Nanobody mutants modelled against a RelE/ParE family toxin from Enorma

Target, a type II toxin-antitoxin system RelE/ParE family toxin, or possibly one domain of it: MSADDRYEIVATATFENQAREIMWYLFEVGGSLKPAESFLEEIEQAKEQLARFPYMGRTARSAALSRRGYRVLALKNHVIVYIVDDARRRVMLYGVFHQRREYEALL

Starting binder, a nanobody (VHH): EVQLVESGGGLVQPGGSLRLSCAASGGLSSGDDLGWFRQAPGKEREFVAAIDLSDGRTAYADSVKGRFTISADNSKNTAYLQMNSLKPEDTAVYYCAKYFFLRPTDWGQGTLVTVSS

A model of the two together, with the target as the first chain:
């Protein structure tokens, strides 16, 4: 059976902006495309995994954010913050941040 | 659909300068970026410089920092690459590219730069 129970991945404008900021940072400090290309590949792989396994990320540390449904998927040096909308079968990508940033304060 | 046309390539002696232009037609959206890549014979295409058309920030490959400057004239839908202090290792076909969602998505046909005595 090839009809999958895959969720639709929807990136918010905020997520796209943050990914763009990370890309520009990596361009500036790296002096080559390799770090930026690796980051973009991680994003694409994460989207594929979340479409199949929407709950694979951990819940947010804050109880308030956890009750709002925020989840966190770890990448190599960054995290994706997202929410699962089961009613519409969608994963909403709300942000991407460096893993050492206090990103819950920004949500 | 965007079309990118490069110009300004040529033969120049080491230490010389050239200015490349990339004219974009068919429209650029806000949020599109322009960049330059180059490819020497037998090598992979490599990043040279990029400019964010919305706020003017730039990024450069380490091999060209301090020697090359990217700029844009939004009224002409044109990006420029000012290349100074050229070296033989800068010899390559230079391609303009448009970025969309963090990826280069459209390429020009290229302009040849040869740096040789």
């Amino acid at each position: 059976m090839s009809a999958d129970d895959r969720y639709e991945i929807v990136a918010t404008a905020t997520f796209e902006n943050q990914a763009r900021e990370i890309m520009w940072y990596l361009f500036e400090v790296g002096g080559s495309l390799k770090p930026a290309e690796s980051f973009l590949e991680e994003i694409e792989q994460a989207k594929e995994q979340l479409a199949r396994f929407p709950y694979m990320g951990r819940t947010a540390r804050s109880a308030a954010l956890s009750r709002r449904g925020y989840r966190v998927l770890a990448l190599k040096n960054h995290v994706i913050v997202y929410i699962v909308d089961d009613a519409r079968r969608r994963v909403m990508l709300y942000g991407v941040f460096h893993q050492r940033r206090e990103y819950e304060a920004l949500l | 659909e965007v079309q990118l046309v490069e110009s300004g390539g040529g033969l120049v002696q080491p230490g010389g300068s050239l200015r490349l232009s990339c004219a974009a037609s068919g429209g650029l959206s806000s949020g599109d970026d322009l960049g330059w890549f180059r490819q020497a014979p037998g090598k992979e295409r490599e990043f040279v410089a990029a400019i964010d058309l919305s706020d003017g920030r730039t990024a450069y490959a380490d091999s060209v920092k301090g020697r090359f400057t990217i700029s844009a004239d939004n009224s002409k839908n044109t990006a420029y690459l000012q290349m100074n202090s050229l070296k033989p290792e800068d010899t390559a076909v230079y391609y303009c590219a448009k970025y969309f969602f963090l990826r280069p998505t459209d390429w020009g046909q290229g302009t040849l730069v040869t740096v040789s005595s």

The site is largely helical. On the target it comprises Glu16, Ala19, Arg20, Glu21, Met23, Trp24, Tyr25, Phe27 and Glu28, the loop residues Gly31 and Ser32, and the helical residues Leu33, Ala36, Glu37 and Leu40. All structures and outcomes are computed, and statements about binding describe the predicted quality of the interface, without support from experiment. Residues are numbered sequentially along each chain, not by an antibody scheme. Mutations are always in the binder, and each mutant is compared with the parent, the best design up to that point. The first parent is the starting nanobody, which has no reliably modelled position on the target.

(1) p.Leu102Phe, in CDR3, is predicted to be tolerated, with no clear gain or loss. An aromatic ring replaces a branched aliphatic side chain, keeping the position hydrophobic. Neither nanobody can be placed on the toxin with confidence, so there are no contacts to compare, and the result says little about what this position needs in a formed interface. The parent is unchanged.

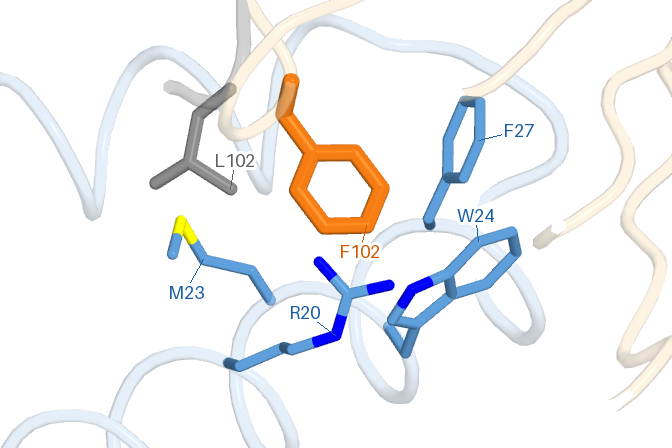
Close-up of p.Leu102Phe with target Arg20, Met23, Trp24 and Phe27, showing the old side chain in gray, the new one in orange and target residues in blue. Here and below, any dashes link polar atoms that lie close in one sampled model; the discussion ignores those that don't recur across predictions.

(2) At the neighbouring CDR3 position, p.Phe101Trp is predicted to be advantageous. The model now settles on a defined binding mode, in which Trp101 lies against target Ala19, Arg20, Met23 and Leu40. These residues offer a mostly nonpolar surface, including the aliphatic stem of the arginine. The indole is broader than a phenyl ring and probably covers enough of this surface to anchor the loop. The mutant becomes the parent.

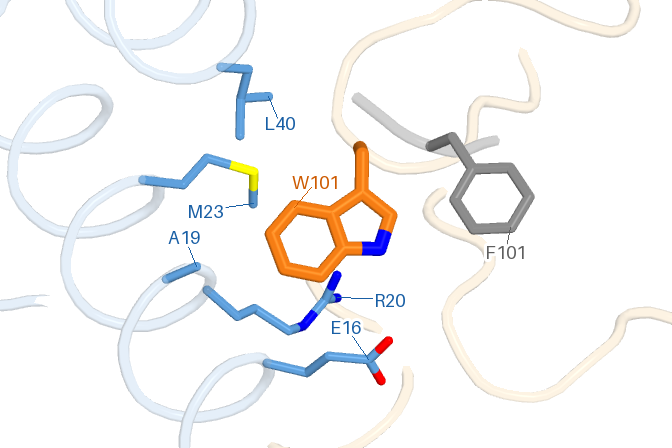
Close-up of p.Phe101Trp with target Glu16, Ala19, Arg20, Met23 and Leu40.

(3) The pair p.Ala59Leu + p.Leu102His is predicted to be damaging. In the parent, Ala59 of CDR2 sits against target Trp24, Phe27 and Glu28, while Leu102 of CDR3 contacts target Met23, Phe27, Ala36, Glu37 and Leu40. The mutant no longer docks convincingly. Leucine may be too large for the space at position 59, and a polar imidazole may suit the greasy surroundings of position 102 poorly, but the two effects cannot be separated. Neither mutation is kept.

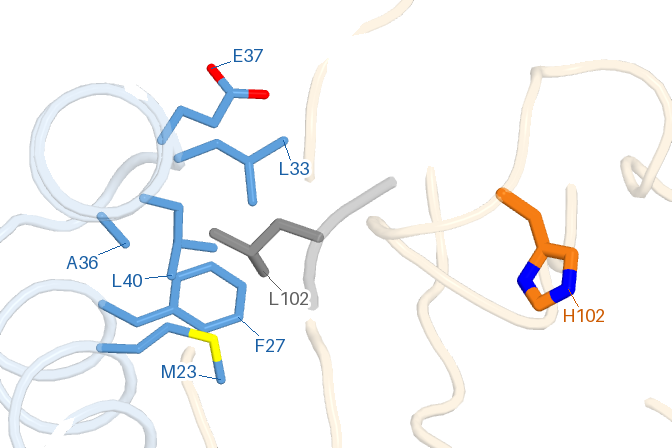
Close-up of p.Leu102His with target Met23, Phe27, Leu33, Ala36, Glu37 and Leu40.

(4) For p.Asp52Ser, in CDR2, the prediction is advantageous. Asp52 forms a salt bridge with target Arg20, and both hydrogen-bonds to and rests on target Trp24. Ser52 keeps the packing on Trp24 and meets Arg20 through a hydrogen bond instead. Nearby, binder Asp33 gains contact with Trp24 as binder Ala59 loses it. Giving up a salt bridge therefore need not be costly. One possible reason is that a small, neutral hydroxyl is easier to bury beside the indole than a carboxylate, particularly with the acidic Asp33 close by. Ser52 is carried forward.

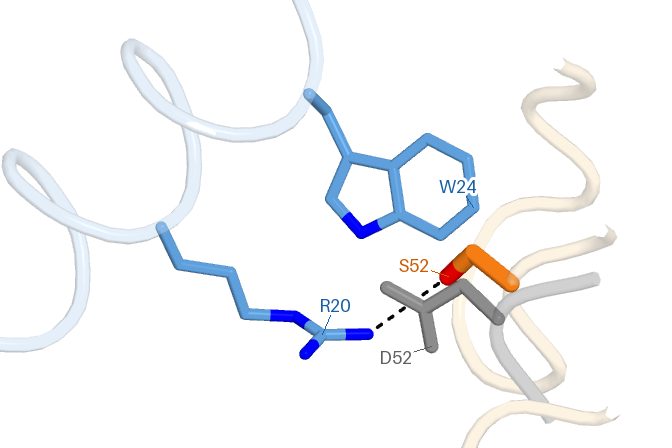
Close-up of p.Asp52Ser with target Arg20 and Trp24.

(5) In CDR1, p.Ser30Pro + p.Gly31Leu is predicted to be tolerated, leaving the design about level with the parent. Position 30 has no persistent contact with the toxin as either serine or proline, and position 31 only grazes target Arg20 as either glycine or leucine. Both mutations restrict the backbone, yet neither adds to the interface, which suggests that this part of the loop is peripheral. The parent stands.

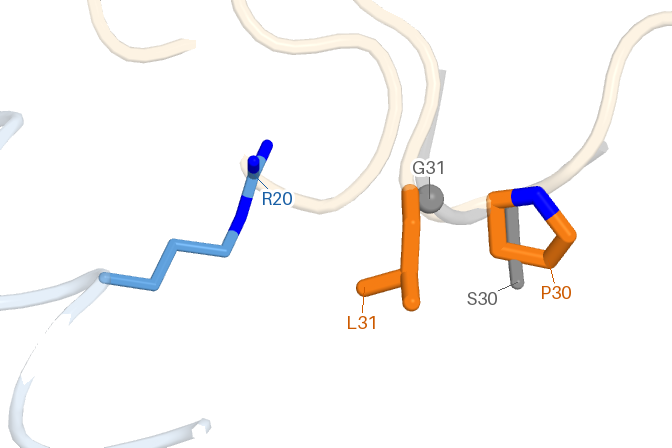
Close-up of p.Ser30Pro + p.Gly31Leu with target Arg20.

(6) Combining p.Ala50Leu + p.Tyr99Asp is predicted to be severely damaging. Ala50 of CDR2 rests on target Phe27, and the longer Leu50 also reaches target Trp24. In CDR3, the faint contact of Tyr99 with Phe27 disappears with aspartate.

The surrounding interface also shifts. Binder Asp33 and Ser54 gain hydrogen bonds to target Trp24 and Arg20, respectively, but binder Arg57 loses its salt bridge to target Glu28 and approaches the like-charged Arg20. In the framework, Phe37 leaves target Leu33, and Asp62 loses its backbone hydrogen bond to target Gly31. Leu50 may wedge the surfaces out of register, although the new charge at position 99 could equally contribute. Both mutations are dropped.

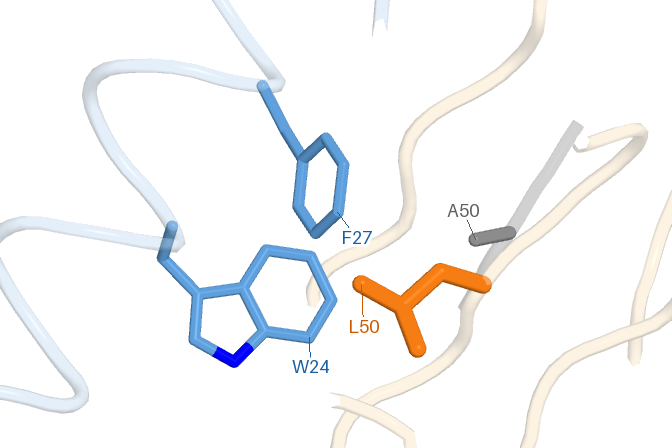
Close-up of p.Ala50Leu with target Trp24 and Phe27.

(7) With p.Arg57Gly + p.Ala59Glu, both in CDR2, the predicted effect is again strongly damaging. In the parent, Arg57 forms salt bridges with target Glu21 and Glu28 and lies along target Trp24, while Ala59 touches target Phe27. No dependable binding mode remains in the mutant. The pair removes a positive charge and adds a negative one opposite an acidic stretch of helix, so electrostatic mismatch is a plausible cause, as is crowding at position 59. The parent is retained.

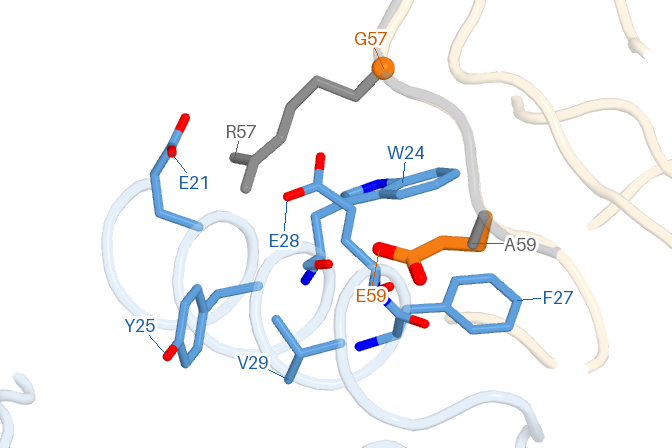
Close-up of p.Arg57Gly + p.Ala59Glu with target Glu21, Trp24, Tyr25, Phe27, Glu28 and Val29.

(8) The CDR3 reversion p.Trp101Phe is predicted to be damaging. Trp101 in this parent spans target Glu16, Ala19, Arg20, Met23 and Leu40. Phe101 still reaches Arg20, Met23 and Leu40 but falls short of Glu16 and Ala19. Together with mutant 2, this single substitution suggests that the greater reach of the indole matters, beyond simply having an aromatic ring here. Trp101 stays.

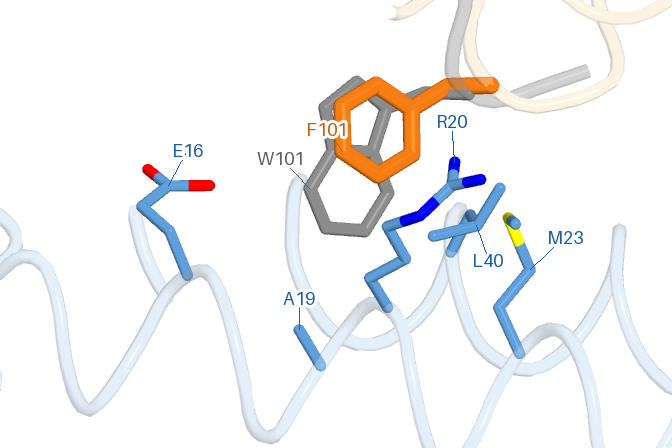
Close-up of p.Trp101Phe with target Glu16, Ala19, Arg20, Met23 and Leu40.

(9) The CDR2 mutation p.Asp55Asn is predicted to be tolerated, with little net effect. Asp55 lies close to the like-charged target Glu21, whereas the neutral, similarly sized Asn55 merely brushes it. Removing the apparent repulsion brings no clear benefit, perhaps because water screens the charges at this edge of the interface. The parent keeps Asp55.

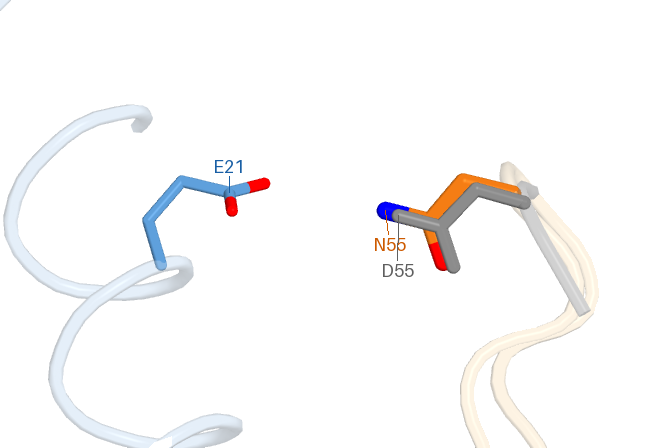
Close-up of p.Asp55Asn with target Glu21.

(10) A heavily damaging effect is predicted for p.Ala50Trp + p.Arg57Tyr, both in CDR2. The parent's contact between Ala50 and target Phe27, and the hold of Arg57 on target Glu21, Trp24 and Glu28, give way to a complex that cannot be modelled with confidence. Tryptophan probably does not fit where a methyl group meets Phe27. Tyrosine could in principle stack on Trp24, but it cannot form salt bridges with the glutamates. Either change could be responsible, and neither is adopted.

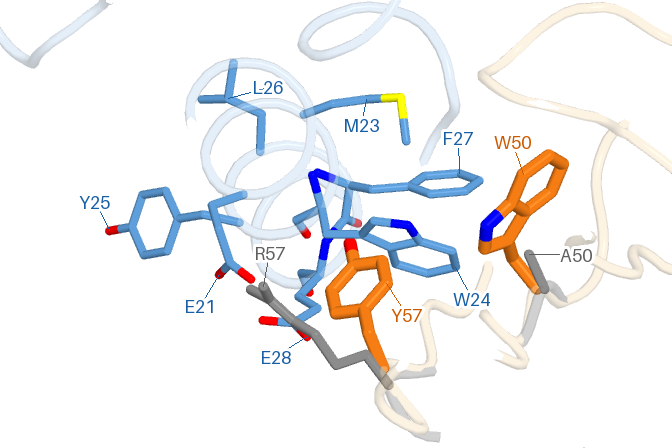
Close-up of p.Ala50Trp + p.Arg57Tyr with target Glu21, Met23, Trp24, Tyr25, Leu26, Phe27 and Glu28.

(11) p.Gly31Leu + p.Tyr99Leu, in CDR1 and CDR3, is predicted to be advantageous. In the parent, binder Gly31 and Tyr99 make only glancing contact with target Arg20 and Phe27, respectively, and neither leucine engages the toxin consistently. The contacts thus do not explain the gain, which may arise from loop conformation or packing within the nanobody. Leu31 also appears in the neutral mutant 5, but with a different partner mutation, so neither leucine can be credited alone. Both enter the parent.

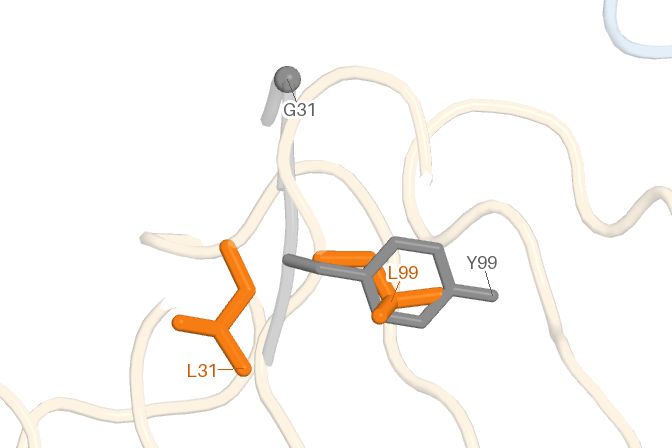
Close-up of p.Gly31Leu + p.Tyr99Leu, with no target residue near enough to be drawn.

(12) In CDR2, p.Ser54Gln is predicted to be tolerated and essentially neutral. Both side chains are polar and uncharged, and both only skim target Arg20. The longer glutamine finds no new partner, consistent with a position that has room to spare at the rim of the site. Ser54 remains.

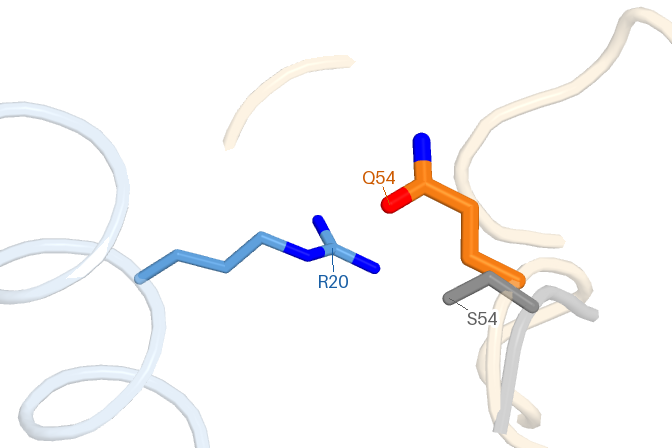
Close-up of p.Ser54Gln with target Arg20.

(13) The adjacent CDR3 mutations p.Arg103Lys + p.Pro104Val are together predicted to be advantageous. Neither position holds a lasting contact with the toxin, before or after, so direct interactions do not account for the result. Lysine preserves the positive charge, while valine removes the backbone constraint of proline. The loop may then present Trp101 and Leu102 more favorably, although this is conjecture. The double mutant becomes the parent.

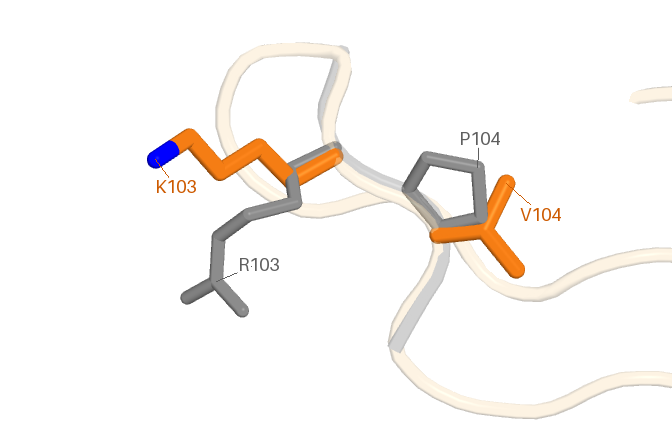
Close-up of p.Arg103Lys + p.Pro104Val, with no target residue within drawing range.

(14) For p.Asp33Glu + p.Ala50Thr, the prediction is markedly damaging. In CDR1, Glu33 preserves the salt bridge that Asp33 makes with target Arg20 but not its packing on target Trp24. In CDR2, Thr50 still contacts target Phe27. Further away, binder Phe47 loses target Ser32, and binder Leu102 loses target Glu37. Both substitutions are modest enlargements, which suggests that this region has little slack, though their shares in the loss are unresolved. The parent is unchanged.

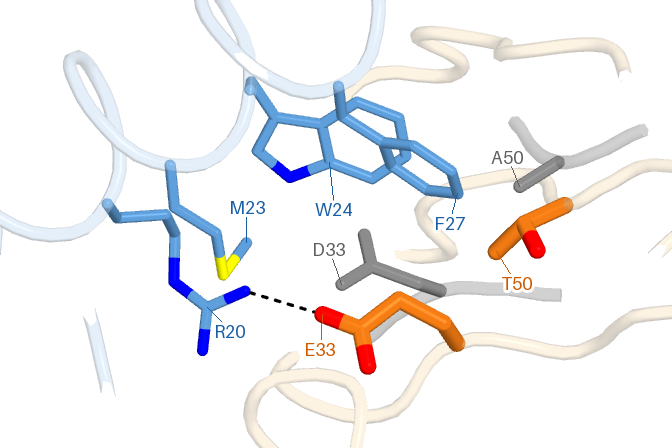
Close-up of p.Asp33Glu + p.Ala50Thr with target Arg20, Met23, Trp24 and Phe27.

(15) The CDR2 pair p.Ala50Gly + p.Arg57Ser is predicted to be highly damaging. Without the methyl group, position 50 gives up target Phe27 and only brushes target Trp24. Ser57 still touches Trp24, but the salt bridges to target Glu21 and Glu28 are gone, and binder Phe47 parts from target Ser32. A new contact between binder Ala59 and Trp24, and a hydrogen bond from binder Lys65 to the backbone of Glu28, do not compensate. Lost packing, lost charge pairing or both may be the cause. The mutant is set aside.

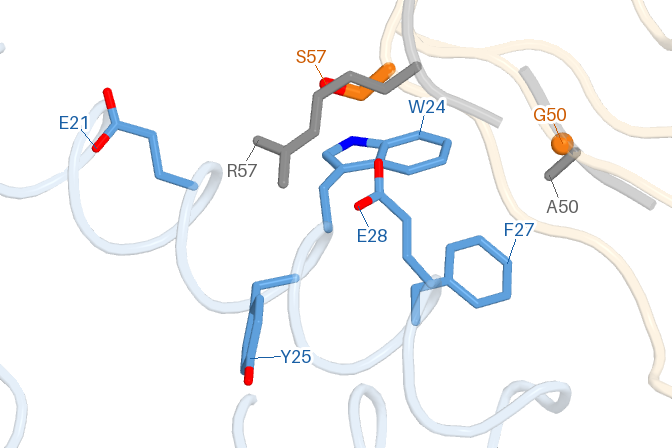
Close-up of p.Ala50Gly + p.Arg57Ser with target Glu21, Trp24, Tyr25, Phe27 and Glu28.

(16) p.Ala59Gln, in CDR2, is predicted to be severely damaging. Where Ala59 simply rests on target Phe27, Gln59 contacts both Phe27 and Glu28 and hydrogen-bonds to their backbone. These local gains come with losses elsewhere: binder Asp33 leaves target Trp24, binder Phe47 leaves target Ser32, and the backbone hydrogen bond between binder Asp62 and target Gly31 breaks. The longer side chain appears to displace the nanobody from its close fit. This isolated change supports a size limit at position 59, consistent with leucine and glutamate in mutants 3 and 7. Ala59 is kept.

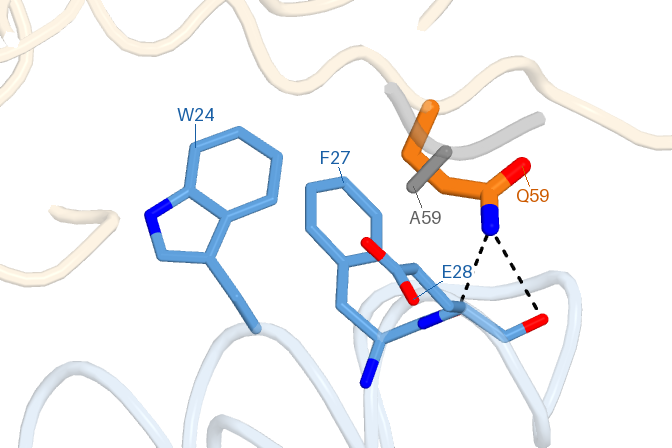
Close-up of p.Ala59Gln with target Trp24, Phe27 and Glu28.

The best design overall is mutant 13, which differs from the start by p.Gly31Leu + p.Asp52Ser + p.Tyr99Leu + p.Phe101Trp + p.Arg103Lys + p.Pro104Val. Its interface is modelled with confidence and is predicted to be far better than that of the starting nanobody.

Final sequence: EVQLVESGGGLVQPGGSLRLSCAASGGLSSLDDLGWFRQAPGKEREFVAAISLSDGRTAYADSVKGRFTISADNSKNTAYLQMNSLKPEDTAVYYCAKLFWLKVTDWGQGTLVTVSS

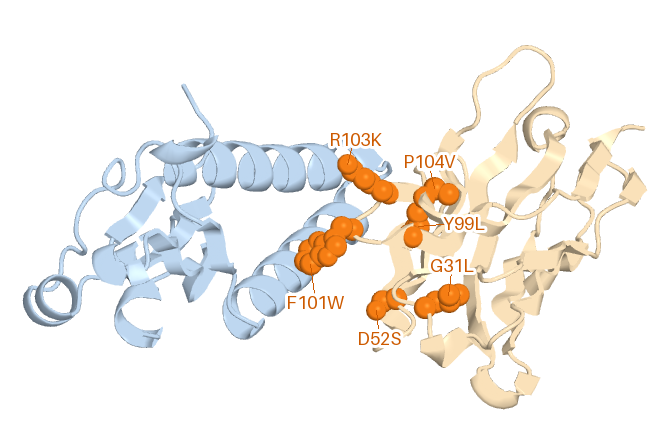
The final complex, with the target in pale blue, the binder in pale orange and side chains that differ from the start as orange spheres.

On this target, the predictions favor a binder that covers the nonpolar helical surface with large hydrophobic side chains from CDR3. Tryptophan is preferred to phenylalanine at position 101, over target Ala19, Arg20, Met23 and Leu40, and Leu102 extends the coverage to target Phe27, Leu33, Ala36 and Glu37. The binder framework completes the contact, with Phe37 on target Leu33, Phe47 on target Phe27, Ser32 and Leu33, and the backbone of Asp62 bonded to target Gly31.

Around target Trp24, the favored arrangement is a short acidic side chain at binder position 33 and a small neutral hydroxyl at 52, both engaging target Arg20, with a long cationic side chain at 57 pairing with target Glu21 and Glu28. Opposite target Phe27, the models favor alanine at binder positions 50 and 59. The evidence for positions 33, 50, 57 and 102 rests on contacts and paired mutations, and is less direct than that for 52, 59 and 101.

The predictions argue against enlarging position 59, replacing Ala50 in either direction of size, removing the charge at 57, or gaining local hydrogen bonds at the expense of the wider fit. Binder positions 54 and 55 accept the polar substitutions tried, while 31, 99, 103 and 104 show that residues with little or no target contact can still improve the predicted interface.